# Fitting a helical minibinder to the repressor ComR

A lone tryptophan, with an arginine beside it, marks one end of a binding site on ComR, an HTH-type transcriptional repressor from Actinomycetes. The site is mostly helical, with nonpolar side chains set among charged ones. Our binder has 75 residues in two helices. All structures and binding effects here come from computed models of the complex, and none is measured.

Target sequence: MLPRPPTFATVGRMARPRTFDEEAILDRAMILFWRKGYEATAMSDLVAELGLGRGSIYAAFGDKHQLFIRALGRYLDHQTRLLGTALDDEGPALAQLRDVLGRLLAADAASGTAGCFSVNSIAELLPHDEEVAKLARRNLRYAEEAFTAQLERASRDGELAPAITPREGARLLLNLVQGLQIMRKVDPDPARAAACLDSTFALLGRPPGAAATPDDGPAMASAALSGGPATRPR

Starting binder: RRRRKREVLEIWMWFIRMLIYYREMMIRELKEALKRDDDDDEEIRREIRELEREIKFLERELEELEKELRELEKE

Computed backbone of the complex, before any changes:
Amino acid sequence: MLPRPPTFATVGRMARPRTFDEEAILDRAMILFWRKGYEATAMSDLVAELGLGRGSIYAAFGDKHQLFIRALGRYLDHQTRLLGTALDDEGPALAQLRDVLGRLLAADAASGTAGCFSVNSIAELLPHDEEVAKLARRNLRYAEEAFTAQLERASRDGELAPAITPREGARLLLNLVQGLQIMRKVDPDPARAAACLDSTFALLGRPPGAAATPDDGPAMASAALSGGPATRPR
Amino acid sequence: RRRRKREVLEIWMWFIRMLIYYREMMIRELKEALKRDDDDDEEIRREIRELEREIKFLERELEELEKELRELEKE
Repeated sequence: MLPRPPTFATVGRMARPRTFDEEAILDRAMILFWRKGYEATAMSDLVAELGLGRGSIYAAFGDKHQLFIRALGRYLDHQTRLLGTALDDEGPALAQLRDVLGRLLAADAASGTAGCFSVNSIAELLPHDEEVAKLARRNLRYAEEAFTAQLERASRDGELAPAITPREGARLLLNLVQGLQIMRKVDPDPARAAACLDSTFALLGRPPGAAATPDDGPAMASAALSGGPATRPR
Repeated sequence: RRRRKREVLEIWMWFIRMLIYYREMMIRELKEALKRDDDDDEEIRREIRELEREIKFLERELEELEKELRELEKE
């Protein structure tokens, strides 16, 4: 049997050991903020959910905003670490990227219309919350670089459609994923997101059926050939 | 790498735990709504049952990841 997540203790049951697990508390706070949003979450809601007195929360995490920034930062750390560790240096580059994005979207789809915590936070608090903006910009820059690196490998391995530059493909994917997370709030059907990803990756991939006149050896597409650019449009 | 595989498993387990926590919170909210004797009682009960089924599915996914992690640690 899997261990259950820590249960929240009532105020009258605050006899837990001094080894108070800050990460577990951040996780529970994150869920509350994810569910209710930042502005709508009161400190009394946090006291009730976390099983900690107001003073204990302030001592460990600071005010509501500081707690929220810590929770959002923790969520974003897990996302960036996933991208950095799940995308291998070898193997089918596009399929790996499709799989990671599909798994992230499928996991968030299980929350129904709740959407993604980081996308929801961006929509609620930006552009006015500078600390959220700093976290979001850092996360999006990292994701763009990770996607770019993967698409550069796809290009070197002949997987990527010649008309697509890795950087532009990465930006397309980044925006697509954010949009899918927003649209899940309207239509949470996971098949919709999966079909969108499948179509997008089909467009990113090198077209099949691009049969050309057979050429011998590495000189098959010299610059002097009539028939256009080095890309497939022959 | 073995270290990268361990980290990936731990991160996915964390995400699955977050999804379980989210559903537990939803269930608590729905149970509180039932106490108000709302006209939507049967719809609310149906939603709770669906969330409970989803938690069971996620718990099984978590168990499978824990098994993978234990097997990785044996190596």

The binder's first helix lies along the site, with I11, W12, W14 and F15 against the region around target H78 and L82. Further along, M18, Y22 and M25 surround target I31, and Y22 also meets the tryptophan, target W34.

Each variant is built on the template, the best design so far, and compared with it. Residues belong to the binder unless labelled as the target's.

## Y22→R + E24→D + E59→Q + E66→Q

Predicted affinity for this variant goes down. Y22 lies against target I31, W34, R35 and A114. Arginine finds a hydrogen bond to target S111 but leaves W34 and R35, plausibly because it lacks the ring and brings a like charge. The other swaps involve little or no contact, so position 22 is the leading suspect.

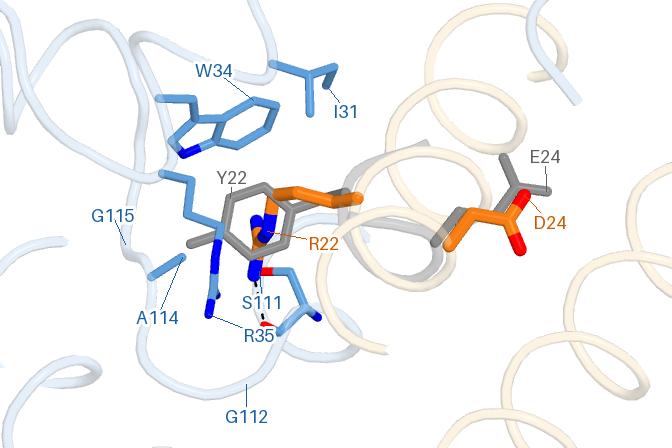
Y22→R and E24→D near target I31, W34, R35 and S111, with old side chains gray, new ones orange and target residues blue. Here and below, any dashes link polar atoms that lie close in one sampled model; the text counts only contacts that most of the models share.

## R4→K + E66→K

Following R4→K + E66→K, the binder is expected to bind about as tightly as the template, which stays in place. Lysine gives up a hydrogen bond to the backbone of target G84 and gains a salt bridge with target D88, perhaps an even trade. Position 66 is away from the interface.

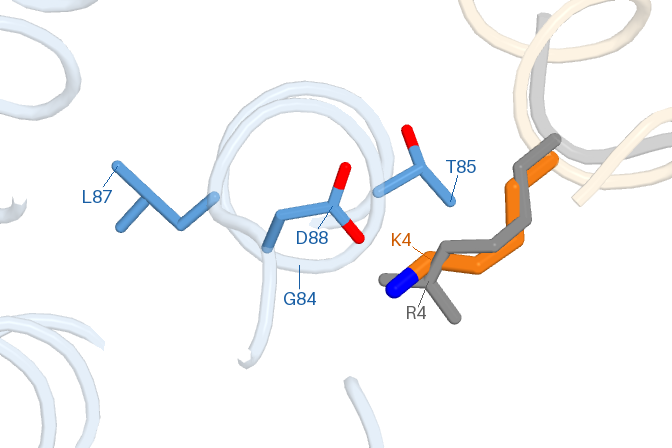
R4→K beside target G84, T85 and D88.

## W12→D + E63→V

This variant's modelled binding underperforms the template's. The large ring of W12 covers target L82, R103 and L104, whereas aspartate offers only a salt bridge to R103. Since position 63 makes no steady contact, the likely lesson is that an ion pair is poor payment for this nonpolar cover.

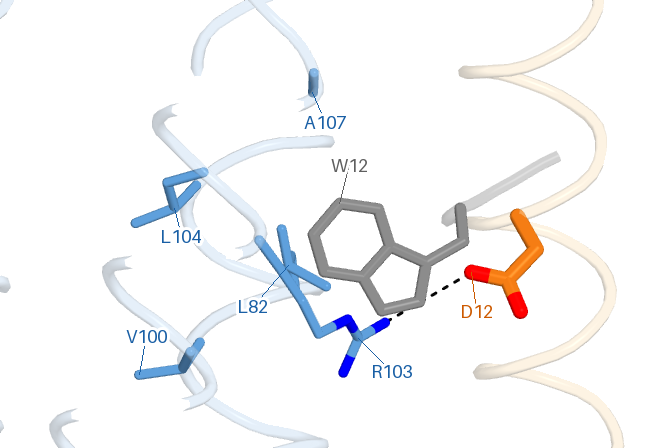
W12→D among target L82, R103 and L104.

## E7→Y + M25→W + L62→W + E66→D

Bearing these swaps, the binder is predicted to bind far less strongly. The model cannot place it reliably, so we have no new contacts to read. Tyrosine cannot reproduce the salt bridge from E7 to target R81, and tryptophan may be too bulky where M25 fits among target I31, L32 and R35. Neither explanation is tested alone.

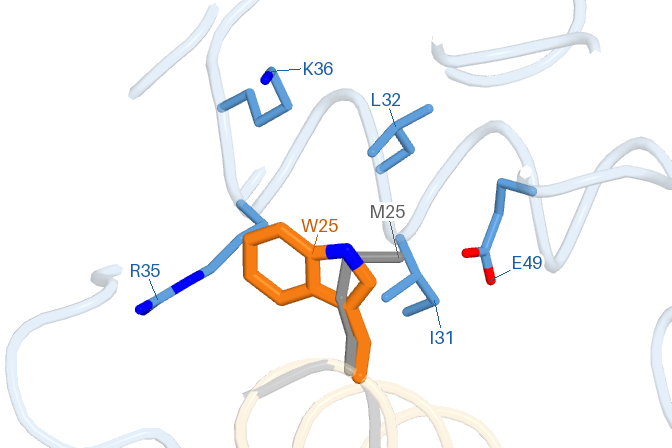
M25→W, laid onto the template's pose, near target I31, L32, R35 and E49.

## E7→L + Y22→V + I55→A + E59→I

In this variant, the computed hold on the target is much weaker. L7 still touches target T85 but has no charge to pair with target R81. The short V22 reaches only target I31, leaving W34, R35 and A114 of the target behind. Both losses probably matter, while the second-helix swaps change no contacts.

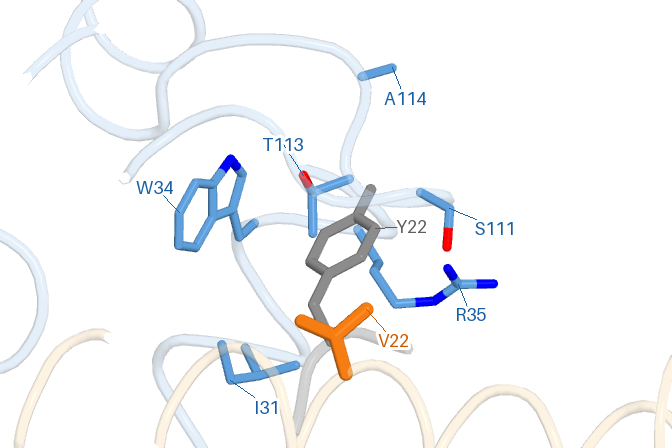
Y22→V near target I31, W34, R35 and A114.

## Y21→N + E54→K

The Y21→N + E54→K variant shows essentially unchanged predicted binding and is not kept. Asparagine retains the contact with target I31 and drops the one with target P5. Position 54 loses only a glancing touch on target A110. Apparently a ring is dispensable at 21.

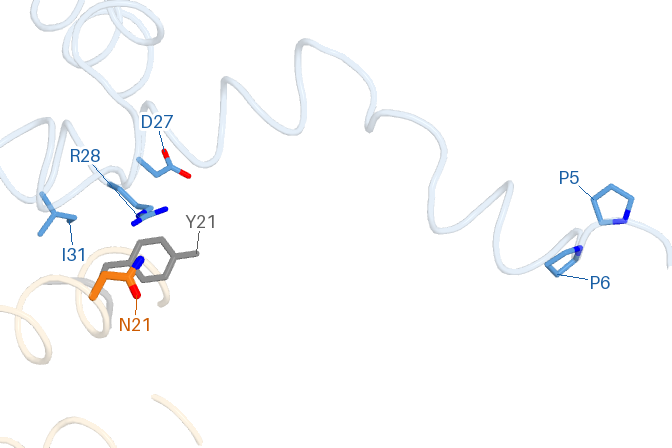
Y21→N near target P5 and I31.

## V8→T + L19→A

Predicted affinity for V8→T + L19→A goes up, and this becomes the template. Threonine is about the size of valine but carries a hydroxyl, and it hydrogen-bonds to target T85. With the smaller A19 touching target A110 instead of A107, the binder sits differently: F15 reaches target A107, while W12 leaves target L82, R103 and L104. Either the new bond or the reduced bulk could be responsible.

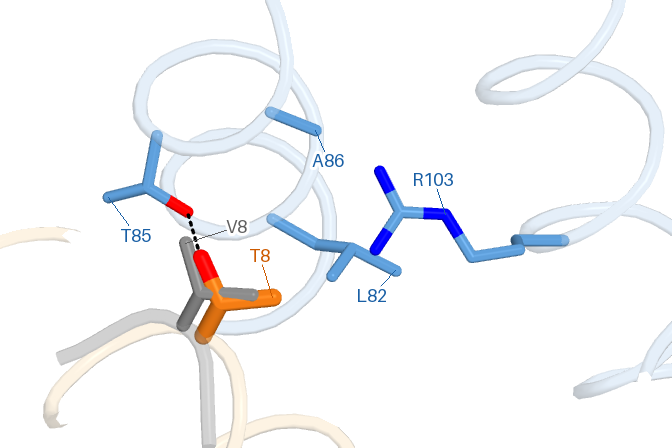
V8→T beside target L82, T85 and A86.

## E7→D + I11→V + F15→L + E54→M

Following these swaps, the binder is expected to bind far less tightly. The first three look conservative, but each shortens a contacting side chain. D7 only grazes target R81, V11 loses target H78, and L15 loses target H78 and Q79. The binder shifts and the T8 hydrogen bond breaks. E10 picks up target R81, evidently without making up the difference. Reach seems to matter as much as chemical class.

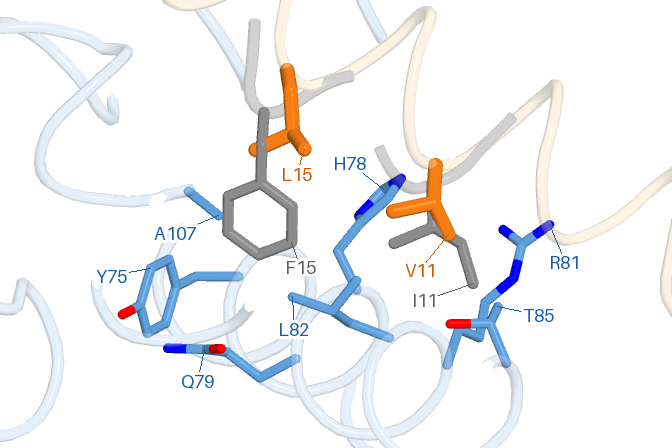
I11→V and F15→L facing target H78, Q79, R81 and L82.

## R4→K + R23→N + M25→L + M26→V

This variant's modelled binding outperforms the template's, and we carry all its swaps forward. N23 keeps the hydrogen bond to the backbone of target A110. L25 stays against target I31, L32 and R35, though it loses target E49, and V26 rests on R35 where methionine only brushed it. K4 gives up arginine's backbone hydrogen bonds, and W12 returns to target L82, R103 and L104.

Less flexible side chains may fit here at lower cost. R4→K made little difference earlier, which points toward the other swaps without singling one out.

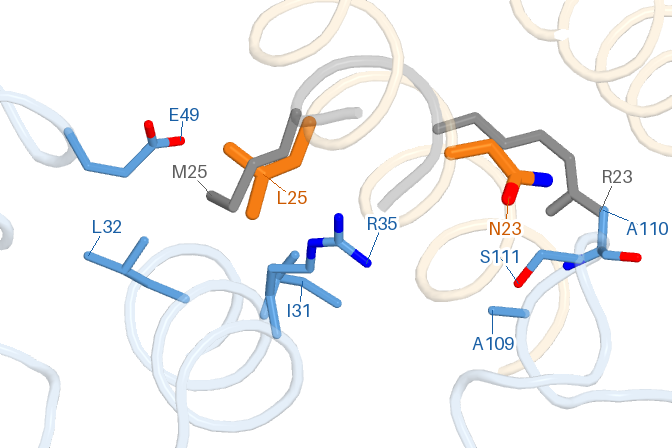
M25→L and R23→N near target I31, L32, R35 and A110.

## R28→L + E54→M

Bearing R28→L + E54→M, the binder is predicted to bind less strongly. Binder R28 forms a salt bridge with target E49, although it also lies near the like charge of the target's own R28. Leucine removes both interactions, and position 54 still just skims target A110. The attraction seems to have outweighed the repulsion.

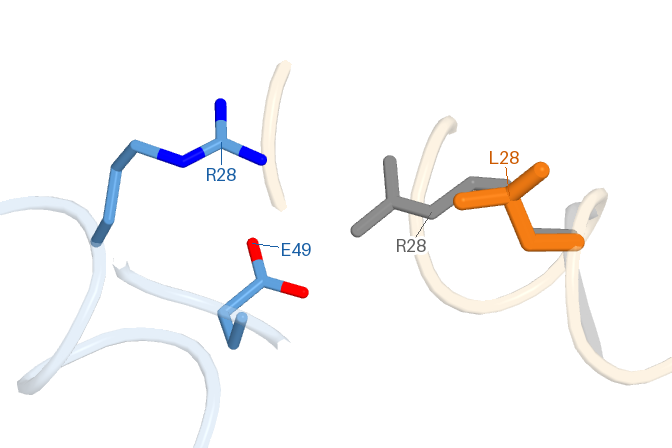
R28→L near target R28 and E49.

## E24→Q + E29→L + L51→Y + E54→V

In this variant, the computed hold on the target is weaker. E29 both lies against target R35 and pairs with its charge, whereas leucine hardly meets it. Q24 grazes target R28, V54 settles on target A110, and Y51 makes no steady contact. The missing salt bridge is the simplest explanation.

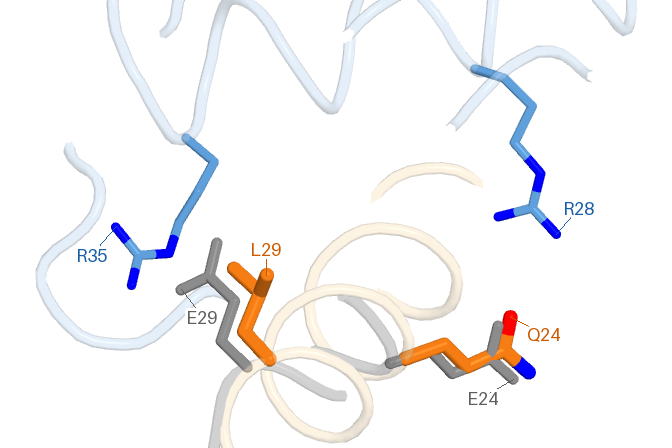
E29→L and E24→Q near target R35 and R28.

## M18→F + A19→R + Y21→I + N23→D

This variant shows sharply reduced predicted binding. F18 gains target W34 but loses target D27, R19 brings a long charged chain against target A110, and I21 keeps target I31. D23 loses the hydrogen bond to the backbone of target A110, perhaps because aspartate, unlike asparagine or arginine, has no side-chain donor. Added bulk at 18 and 19 may also contribute.

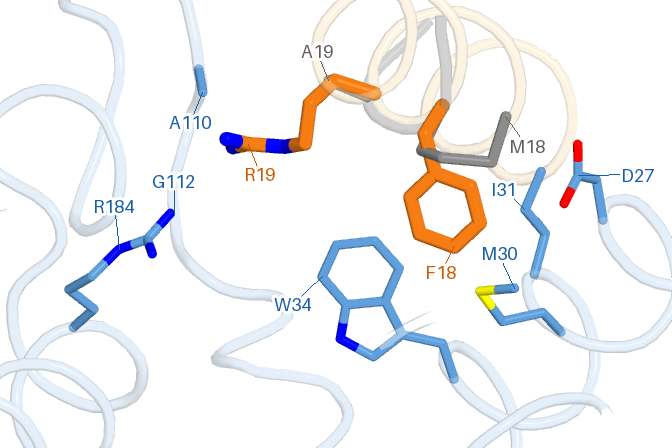
M18→F and A19→R near target D27, M30, I31, W34 and A110.

## N23→Y + V26→D + R28→S + E54→W

Predicted affinity for this variant drops steeply. There are new contacts: D26 pairs with target R35 and R232, and W54 meets the target's tail around P229. However, Y23 loses the hydrogen bond to target A110 and S28 loses the bridge to target E49. As the binder moves, I11 leaves target H78 and W12 leaves target L104. Contacts with a probably flexible tail seem a poor substitute.

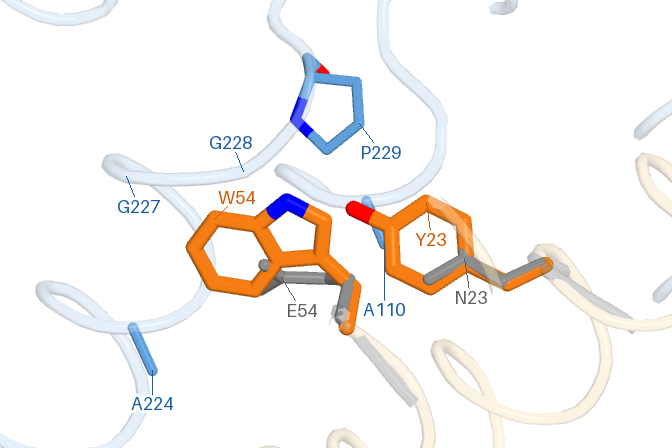
E54→W and N23→Y near target A110, G227, G228 and P229, with the old binder laid onto the new pose.

## K4→H + F15→T + Y22→F + L51→H

Following these swaps, the binder is expected to bind less tightly. H4 leaves target T85, and the small T15 touches only target A107, abandoning target Y75, H78, Q79 and L104. F22 keeps a ring against target I31, W34 and R35 but lacks the hydroxyl to hydrogen-bond to R35. The pose changes, and T8 loses its bonds to target T85. The shrinkage at 15 may well matter most.

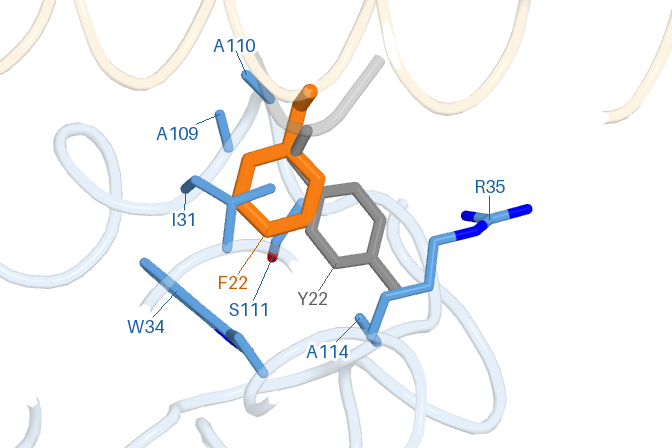
Y22→F near target I31, W34 and R35.

## W14→Y + F15→H + Y22→I + E29→D

This variant's modelled binding falls far short of the template's. Y14 preserves the hydrogen bond to target D27 but no longer covers target M30 or Y75. The more polar H15 makes only faint contacts, and I22 loses target W34 and R35. D29 still pairs with target R35, yet the binder shifts, plausibly because so much aromatic packing goes at once.

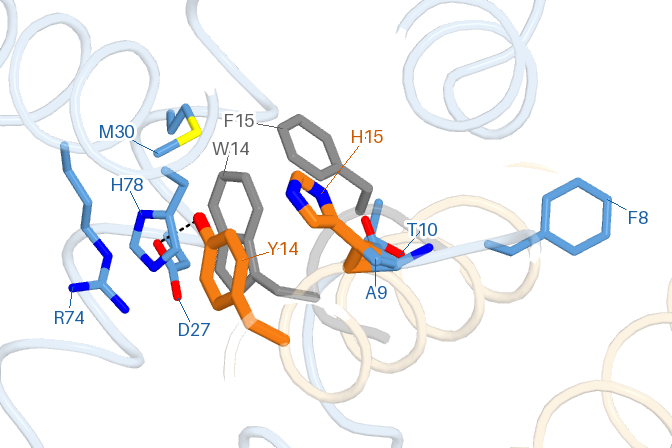
W14→Y and F15→H near target D27, M30 and H78.

## W12→E + W14→S + R28→Y + E54→W

Bearing these swaps, the binder is predicted to bind much less strongly, and no trustworthy pose emerges. Both tryptophans of the first helix give way to smaller polar residues, and the charge that paired with target E49 disappears. Losing that much nonpolar surface could explain the result, but we cannot divide the blame.

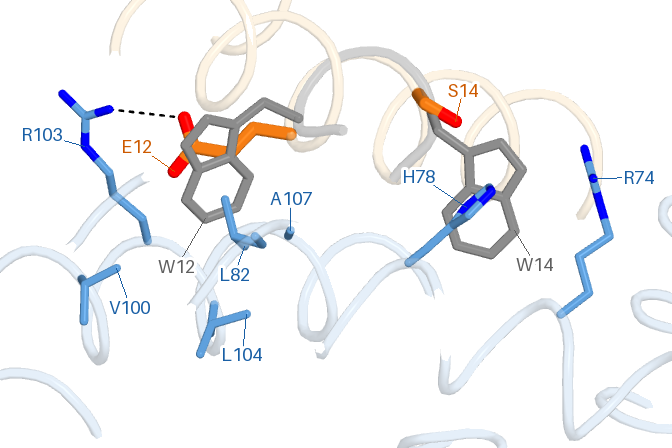
W12→E and W14→S near target H78, L82, R103 and L104.

## D37→G + D39→G

In the D37→G + D39→G variant, the computed hold on the target is about the same, so the template stands. Both positions lie in the loop between the binder's helices and make no steady target contact as either aspartate or glycine.

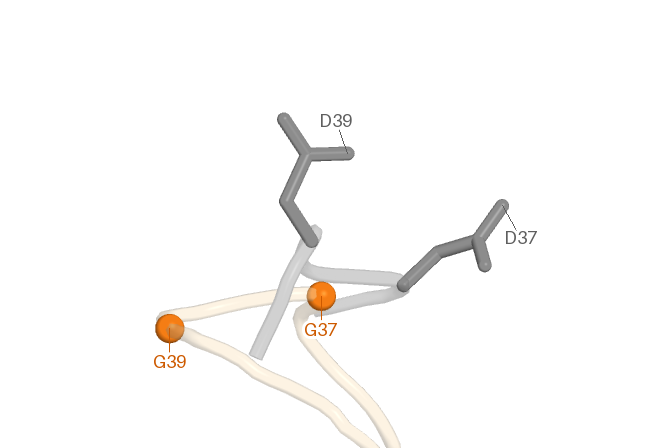
D37→G and D39→G, with no target residue close enough to be drawn.

## The resulting design

The best design carries R4→K + V8→T + L19→A + R23→N + M25→L + M26→V. Its interface is modelled with confidence, and its predicted binding is far better than the starting binder's.

Final binder: RRRKKRETLEIWMWFIRMAIYYNELVIRELKEALKRDDDDDEEIRREIRELEREIKFLERELEELEKELRELEKE

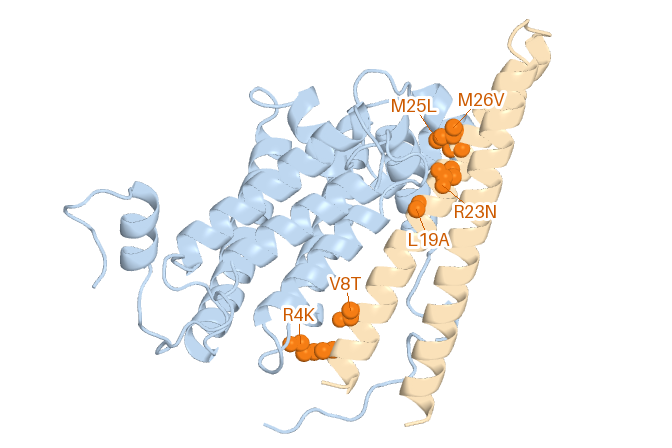
The whole final complex, with the target pale blue, the binder pale orange and side chains that differ from the start as orange spheres.

## What ComR asks of a binder

Because the swaps come in groups, these preferences are inferences. The predictions favor a large nonpolar core on the first helix: I11 and F15 around target H78, W12 over target L82 and L104, W14 reaching target D27 and M30, and Y22 against target I31, W34 and R35.

Around that core, they favor charged side chains that reach their partners, with E7 for target R81, R28 for target E49 and E29 for target R35. They also favor a small hydrogen-bonding residue at 8, a small side chain at 19, a hydrogen-bond donor at 23, and moderate aliphatic residues at 25 and 26. Positions 4 and 21 and the loop appear more tolerant, and the second helix offers little contact.

The models argue against shrinking or charging the aromatic core, removing the flanking salt bridges, crowding positions 18, 19 and 25, and trading contacts in the main site for ones on the target's tail.